# A minibinder against a DUF327 domain-containing protein

The target was a DUF327 domain-containing protein from Eubacteriales, or possibly one domain of it. Its binding site lay across helices bearing a mixture of charged, aliphatic and aromatic side chains.

Target sequence: MKITAMSGNKQNHGTVKLPTSHAEGVKQAQSFSGILESTEKNHTQRELLEMVDKIKAAGANLKLAATEDNIRQYKDVIKDYLTFVLKNYHKLKHERSVNYSTIYTRVEIISKEVEELTNKLLNEEKNNIDVVAEVDKITGLIIDVFS

Starting minibinder, 94 residues: NNKKKKGKKGKKEEKKEKKREKYEKESEQFMLEIYLKHLEVAVDHDDDAGAEFIISNIEKEFGKTEIKKDKKYRKIMKKYRRKRKEKEKRRRNQ

Predicted complex (target, then binder):
């Protein structure tokens, strides 16, 4: 049994009986609008996490070999992620700390970091850049978009 | 006459330059798609000040004349202008 971590604290007085042995009272109190909003948020968050996993996989491939195909795949999965974030930020924001202008700034920073990395790789300046470190930096920026 | 390009070194450099041009075009498209998504979201949320800021940046980055040829940009700008007209009509009718 799992109550969402965002719903707050579970306080355990030894064996605390939840007021919802079948969750009957809690579910009856939920509005239809609240159920729809929660479901859409969970779906959007799942898609976001799947995109992050794709980015990590493409990043690992790029670390192994900076081929044309690996560079293109890396850019494509990041583009998909960034455009998804822009389209859905209002469904994903939790508090005031992740506002519209902050999201734009982070997306632009990530975009330019990806362009700088891939431009250096295309121009065979690999010896002037630590590909592992740059990919890891970009992954960190991506994970932190909503922080 | 045109056979001078059949040298092995010249052919290798030409192939390398074509790949570089391909990636440069893909790089430009990558940035353009991100900027256009920014603009679309600003327009959809009726953020006129944000939209004007993004338009200015797009024009600086890609050129005012050249960006007007882009189909996605034109579609977003058509929506933007329509929304601006609707807001103006509502203000006059108040």
């Amino acid at each position: 049994m799992k109550i969402t971590a965002m719903s707050g604290n579970k306080q355990n007085h030894g064996t605390v009986k939840l007021p919802t042995s079948h969750a009957e009272g809690v579910k009856q109190a939920q509005s239809f609008s609240g159920i729809l909003e929660s479901t859409e948020k969970n779906h959007t968050q799942r898609e976001l996490l799947e995109m992050v996993d794709k980015i990590k996989a493409a990043g690992a491939n790029l670390k192994l070999a900076a081929t044309e195909d690996n560079i293109r795949q890396y850019k494509d999965v990041i583009k998909d992620y960034l455009t998804f974030v822009l389209k859905n930020y209002h469904k994903l924001k939790h508090e005031r700390s992740v506002n519209y202008s902050t999201i734009y700034t982070r997306v632009e920073i990530i975009s330019k970091e990806v362009e700088e990395l891939t431009n250096k790789l295309l121009n065979e300046e690999k010896n002037n850049i630590d590909v592992v470190a740059e990919v890891d930096k970009i992954t960190g920026l991506i994970i932190d978009v909503f922080s | 006459n045109n056979k001078k390009k059949k040298g092995k070194k010249g052919k290798k450099e030409e192939k390398k330059e074509k790949k570089r041009e391909k990636y440069e075009k893909e790089s430009e498209q990558f940035m353009l798609e991100i900027y256009l998504k920014h603009l679309e979201v600003a327009v959809d949320h009726d953020d006129d000040a944000g939209a004007e800021f993004i338009i200015s940046n797009i024009e600086k980055e890609f050129g005012k004349t050249e960006i007007k040829k882009d189909k996605k940009y034109r579609k977003i700008m058509k929506k933007y202008r329509r929304k601006r007209k609707e807001k103006e009509k509502r203000r006059r009718n108040q």

All structures and binding effects described here were computed, and experiments might show otherwise.

## The central face of the binder's first helix

The first mutant changed Arg20 to Leu and Phe30 to His. Arg20 had only grazed target Asn123, whereas Phe30 had nestled among target Lys75, Lys79, Ser111, Val114 and Glu115. Modelled binding fell far below that of the starting design, and no reliable pose emerged. The smaller, more polar histidine may have filled this pocket poorly, though its effect was not isolated.

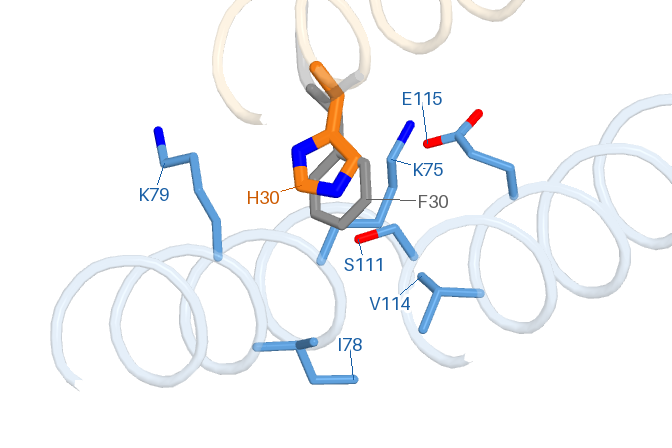
Phe30 to His, overlaid on the earlier pose near target Lys75, Lys79 and Val114, with the old side chain gray, the new orange and target residues blue. Here and below, any dashes link polar atoms that lie close in one sampled model; a bond that most other predictions lack is treated as absent in the text.

Ile34 to Glu came with Tyr35 to Phe. Ile34 had rested on target Leu82, and Tyr35 had brushed target Glu108 and Lys112. The pair appeared to impair predicted binding severely. The binder could not be placed with confidence, perhaps because burying a carboxylate against leucine is costly.

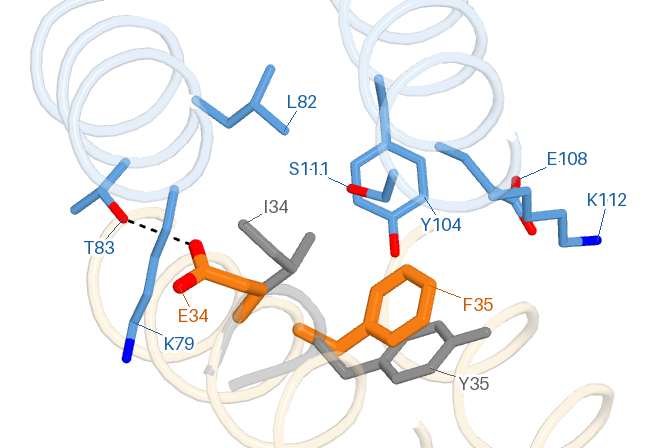
Ile34 to Glu and Tyr35 to Phe, near target Leu82, Glu108 and Lys112.

Lys16 to Trp altered a residue earlier in the helix that had no lasting target contact. The computed verdict was neutral, and the mutation was not kept. Trp16 reached target Asn123 and binder Glu61 paired with target Lys112, but binder Val41 left target Leu86, so gains and losses may have cancelled.

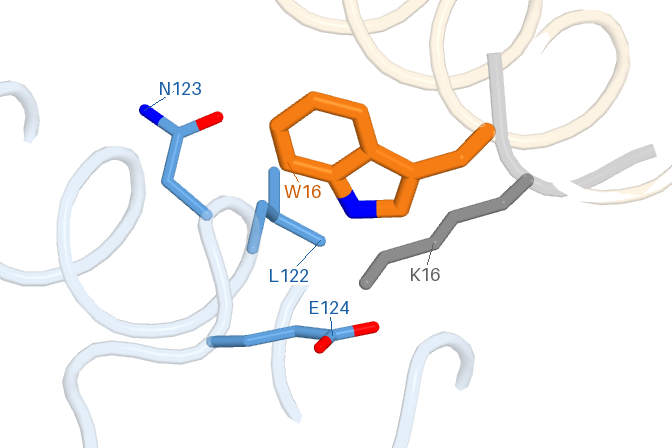
Lys16 to Trp, near target Leu122, Asn123 and Glu124.

Ile34 to Arg revisited the contact with target Leu82, alongside Ala42 to Thr, where alanine had made a backbone hydrogen bond to target Tyr100. Predicted binding worsened greatly, leaving no dependable pose. Positive charge may have suited the leucine no better than negative charge, although the branched threonine could also have disturbed the helix.

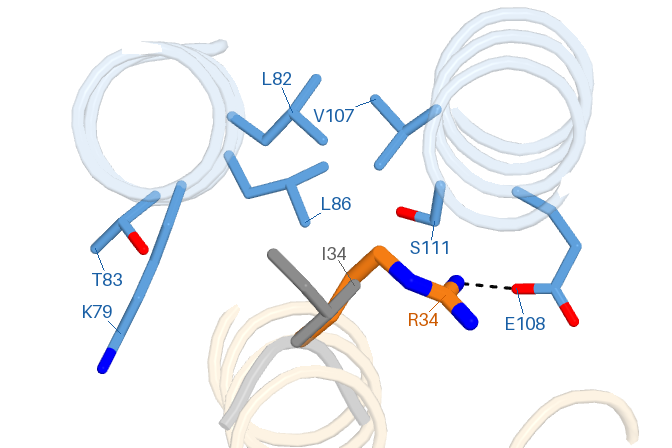
Ile34 to Arg, near target Lys79, Leu82 and Leu86.

Arg20 to Leu, beside target Asn123, returned with Lys37 to Trp, whose lysine had lain against target Thr83 and Leu86. In the model, binding moved downward from the starting design. Leu20 settled on Asn123, while Trp37 kept Thr83 but traded Leu86 for target Lys87. The indole was possibly too bulky to sit against the leucine, but either mutation could have been responsible.

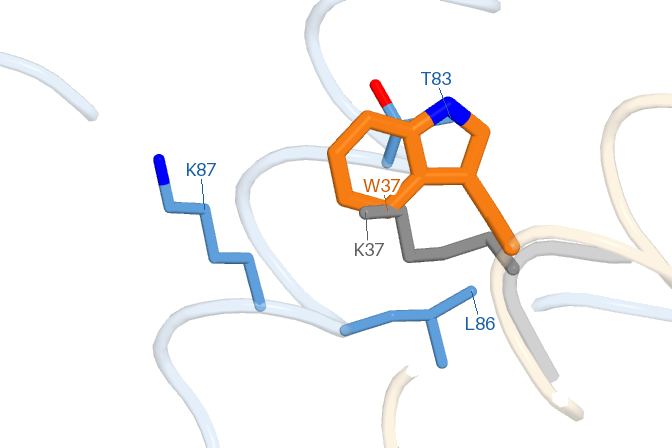
Lys37 to Trp, near target Thr83, Leu86 and Lys87.

Ile34 to Asn and Tyr35 to Glu again replaced the residues facing target Leu82 and skirting target Glu108 and Lys112. Together they appeared to weaken modelled binding drastically, and no credible complex formed. Every polar replacement of Ile34 had now accompanied a large loss, suggesting a need for hydrocarbon there, although none was tested alone.

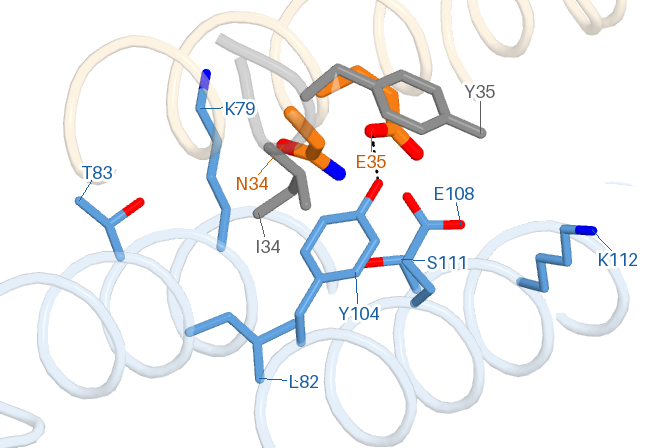
Ile34 to Asn and Tyr35 to Glu, near target Leu82, Glu108 and Lys112.

## The pocket between target Lys75 and Val114

Phe30 to Asp replaced the ring in this pocket, while Val41 to Phe enlarged a residue touching target Leu86 and Tyr100. The model's verdict was a large loss, with the binder's position left uncertain. Aspartate probably could not reproduce the ring's packing, and Phe41 may have added crowding.

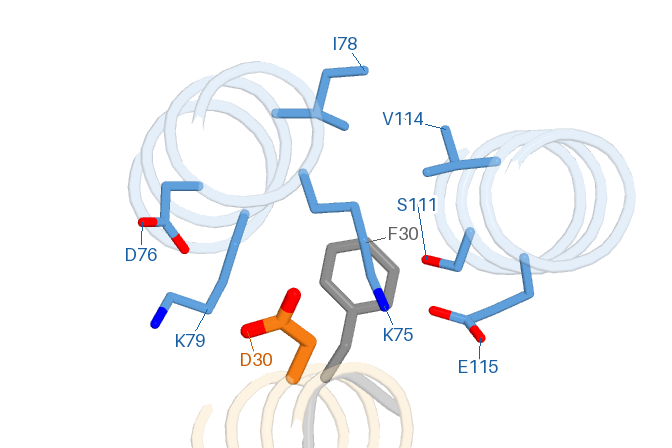
Phe30 to Asp, overlaid on the earlier pose near target Lys75, Lys79, Val114 and Glu115.

Phe30 to Trp changed the same pocket residue by itself. Predicted binding improved, making this the best design so far. Trp30 lay against target Lys75, Lys79, Ser111 and Val114, though no longer Glu115, and hydrogen-bonded to the Lys75 backbone. Binder Ser27 also gained a hydrogen bond to target Asn119. The indole likely preserved aromatic packing against valine and the lysines' hydrocarbon stems while supplying a donor that phenylalanine lacks.

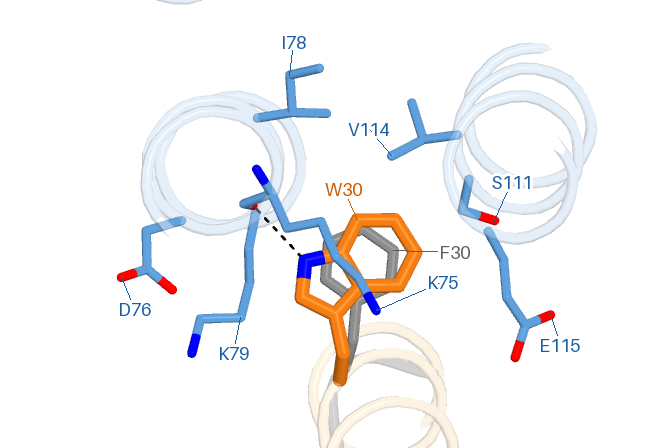
Phe30 to Trp, near target Lys75, Lys79, Ser111 and Val114.

## The charged rim and outlying surface

On the Trp30 design, Tyr35 to Ile removed the ring that had lightly touched target Glu108 and Lys112. Modelled binding moved neither up nor down, and tyrosine was retained. Ile35 made no persistent contact, suggesting that this position contributed little.

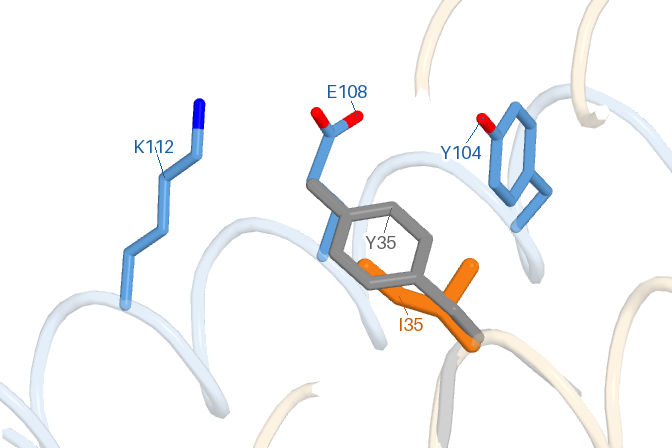
Tyr35 to Ile, near target Tyr104, Glu108 and Lys112.

Lys22 to Arg was paired with Glu33 to Asp. Lys22 had sat near the like charge of target Arg72, and Glu33 had both leaned on and salt-bridged target Lys79. The pair appeared to improve predicted binding, and both mutations joined the best design so far. Arg22 bridged to target Glu68 while remaining near Arg72, and Asp33 kept the salt bridge without the packing. Binder His38 gained packing and a hydrogen bond with target Tyr100. Better ion-pair geometry was plausible, but the credit could not be divided.

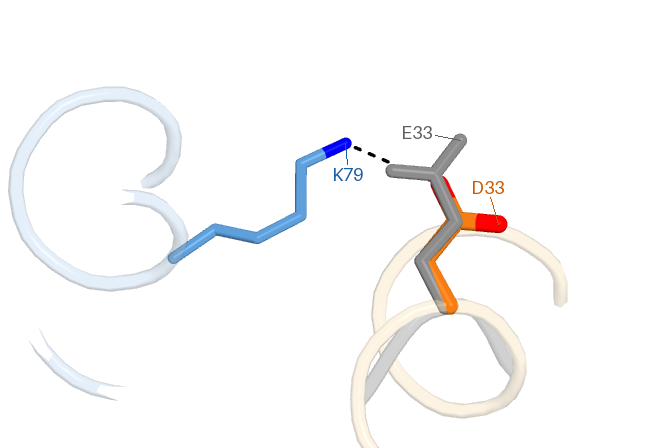
Glu33 to Asp, near target Lys79.

Lys89 to Ala shortened a residue in the binder's fourth helix that had no regular target partner. The predicted verdict was neutral, and the mutation was set aside. Alanine likewise found no partner, as expected away from the site, although binder His38 lost its packing against target Tyr100.

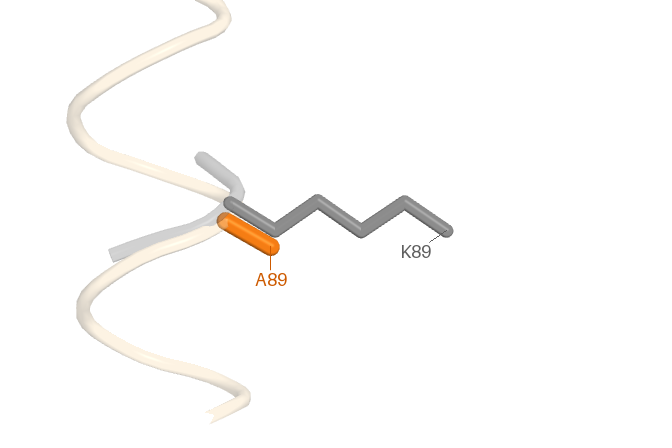
Lys89 to Ala, with no target residue near enough to draw.

## The surfaces around target Leu86 and Glu115

Lys37 to Val altered the contact with target Thr83 and Leu86, while Thr65 to Lys changed a third-helix residue with no stable target contact. Computed binding held, and neither was adopted. Val37 kept both contacts and added target Lys87, Lys65 stayed unengaged, and binder Glu61 approached the like charge of target Glu115. Position 37 seemed not to need a charge.

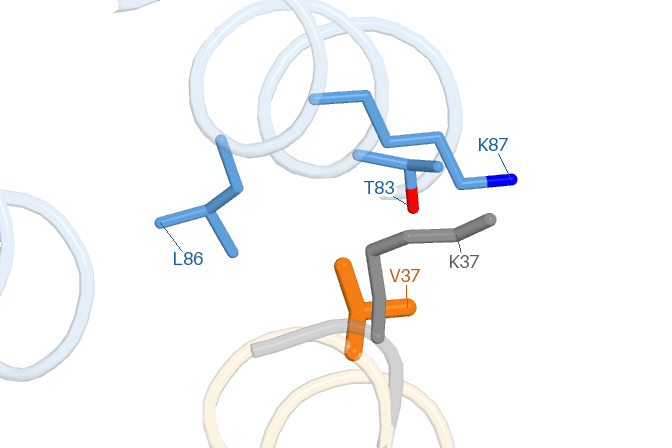
Lys37 to Val, near target Thr83, Leu86 and Lys87.

Lys37 to Val was then combined with Lys19 to Arg, whose lysine had salt-bridged target Glu68. Per the model, binding stayed level with the best design so far, which remained unchanged. Arg19 preserved the bridge and Val37 packed as before. Binder Ser27 gained a hydrogen bond to target Lys75, while binder Glu61 again neared target Glu115. Both replacements apparently did much the same work as the lysines.

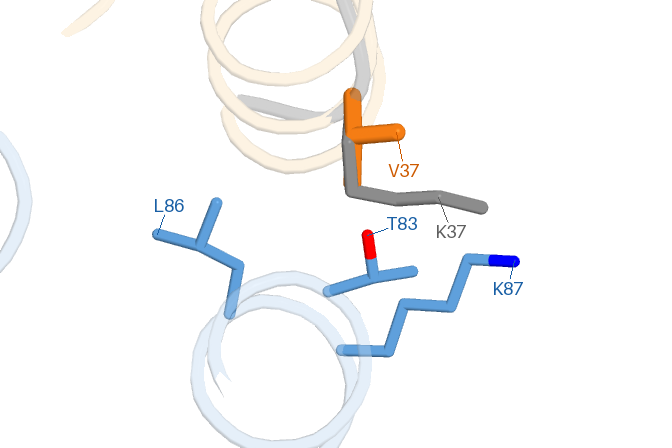
Lys37 to Val, beside target Thr83, Leu86 and Lys87.

Arg22 to Trp came with Met31 to Lys. Arg22 had paired with target Glu68 near Arg72, and Met31 had spanned target Ser111, Lys112 and Glu115. The mutations appeared to impair modelled binding. Trp22 lay on Glu68 and Arg72 without a salt bridge, while Lys31 touched only Glu115, forming an ion pair. Binder Tyr23 shifted from target Glu68 to Thr118, and binder Tyr35 lost a hydrogen bond to target Glu108. The new contacts probably failed to repay the lost bridge and methionine packing.

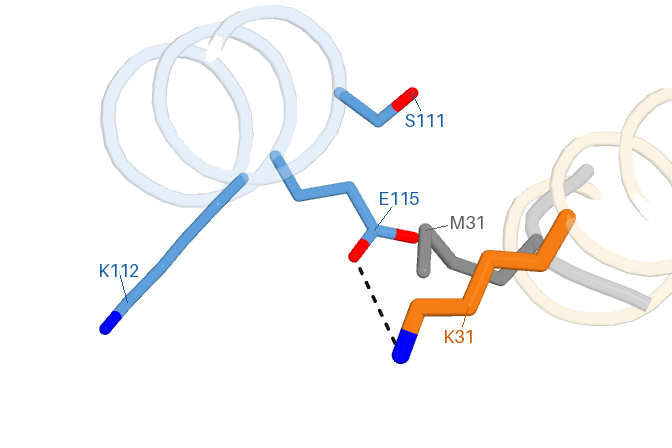
Met31 to Lys, near target Ser111, Lys112 and Glu115.

Lys37 to Val, over target Thr83 and Leu86, was joined by His38 to Glu. His38 had touched target Leu86, Tyr100 and Tyr104 and hydrogen-bonded to Tyr100. The computed verdict was a gain, and both were kept. Val37 again added target Lys87, and Glu38 lay along target Leu86, Tyr104, Val107 and Glu108. Binder Ala42 and Ile54 closed onto Tyr104, and binder Tyr35 exchanged its hydrogen bond to Glu108 for packing. Closer packing may have outweighed repulsion between the glutamates. The earlier neutral valine mutants pointed toward Glu38 or the combination, but Glu38 was never tested alone.

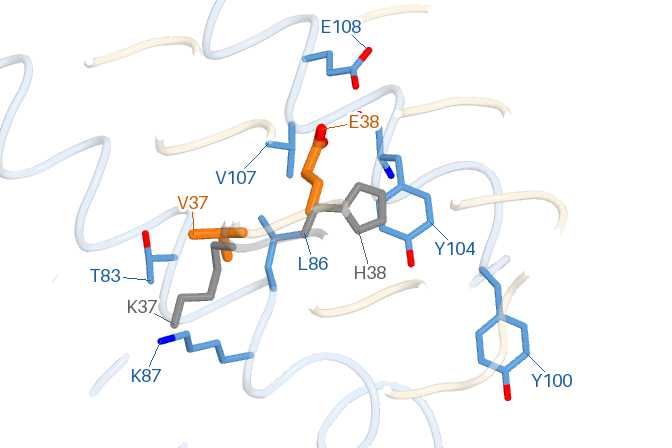
His38 to Glu and Lys37 to Val, near target Leu86, Lys87, Tyr104, Val107 and Glu108.

## The interface as a whole

The best design overall carried Lys22 to Arg, Phe30 to Trp, Glu33 to Asp, Lys37 to Val and His38 to Glu. It was predicted to bind far better than the start, with a confidently modelled interface.

Final sequence: NNKKKKGKKGKKEEKKEKKRERYEKESEQWMLDIYLVELEVAVDHDDDAGAEFIISNIEKEFGKTEIKKDKKYRKIMKKYRRKRKEKEKRRRNQ

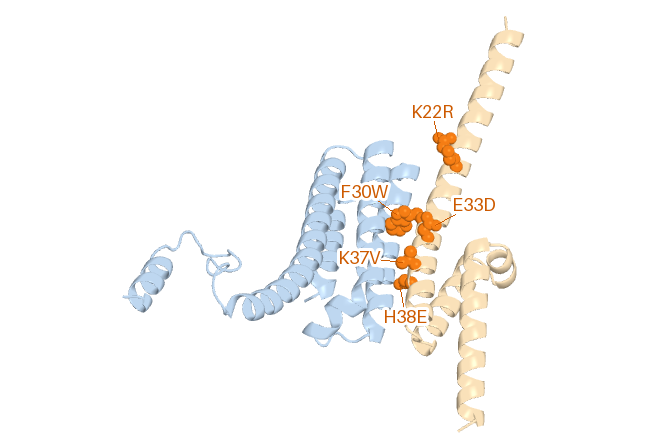
The final complex, with the target pale blue, the binder pale orange and side chains differing from the start as orange spheres.

The predictions favored an interface carried mainly by the binder's first helix. The clearest preference was for tryptophan at position 30, combining aromatic packing with a hydrogen bond to the target backbone. Paired mutants suggested hydrophobic side chains at 31 and 34, and a compact valine at 37 with glutamate at 38 over target Leu86 and Tyr104. Around this core, binder Glu26 and Asp33 supplied acids for target Arg72 and Lys79, while binder Tyr23 and Ser27 made hydrogen bonds. Arginine at 22 was favored together with Asp33, although its salt bridge was not among the final contacts.

The predictions disfavored mutants with small polar residues at 30, polar or charged residues at 34, lysine at 31, or tryptophan at 22 or 37, each seen only alongside another mutation. Single changes at binder positions 16, 35 and 89 offered no predicted benefit.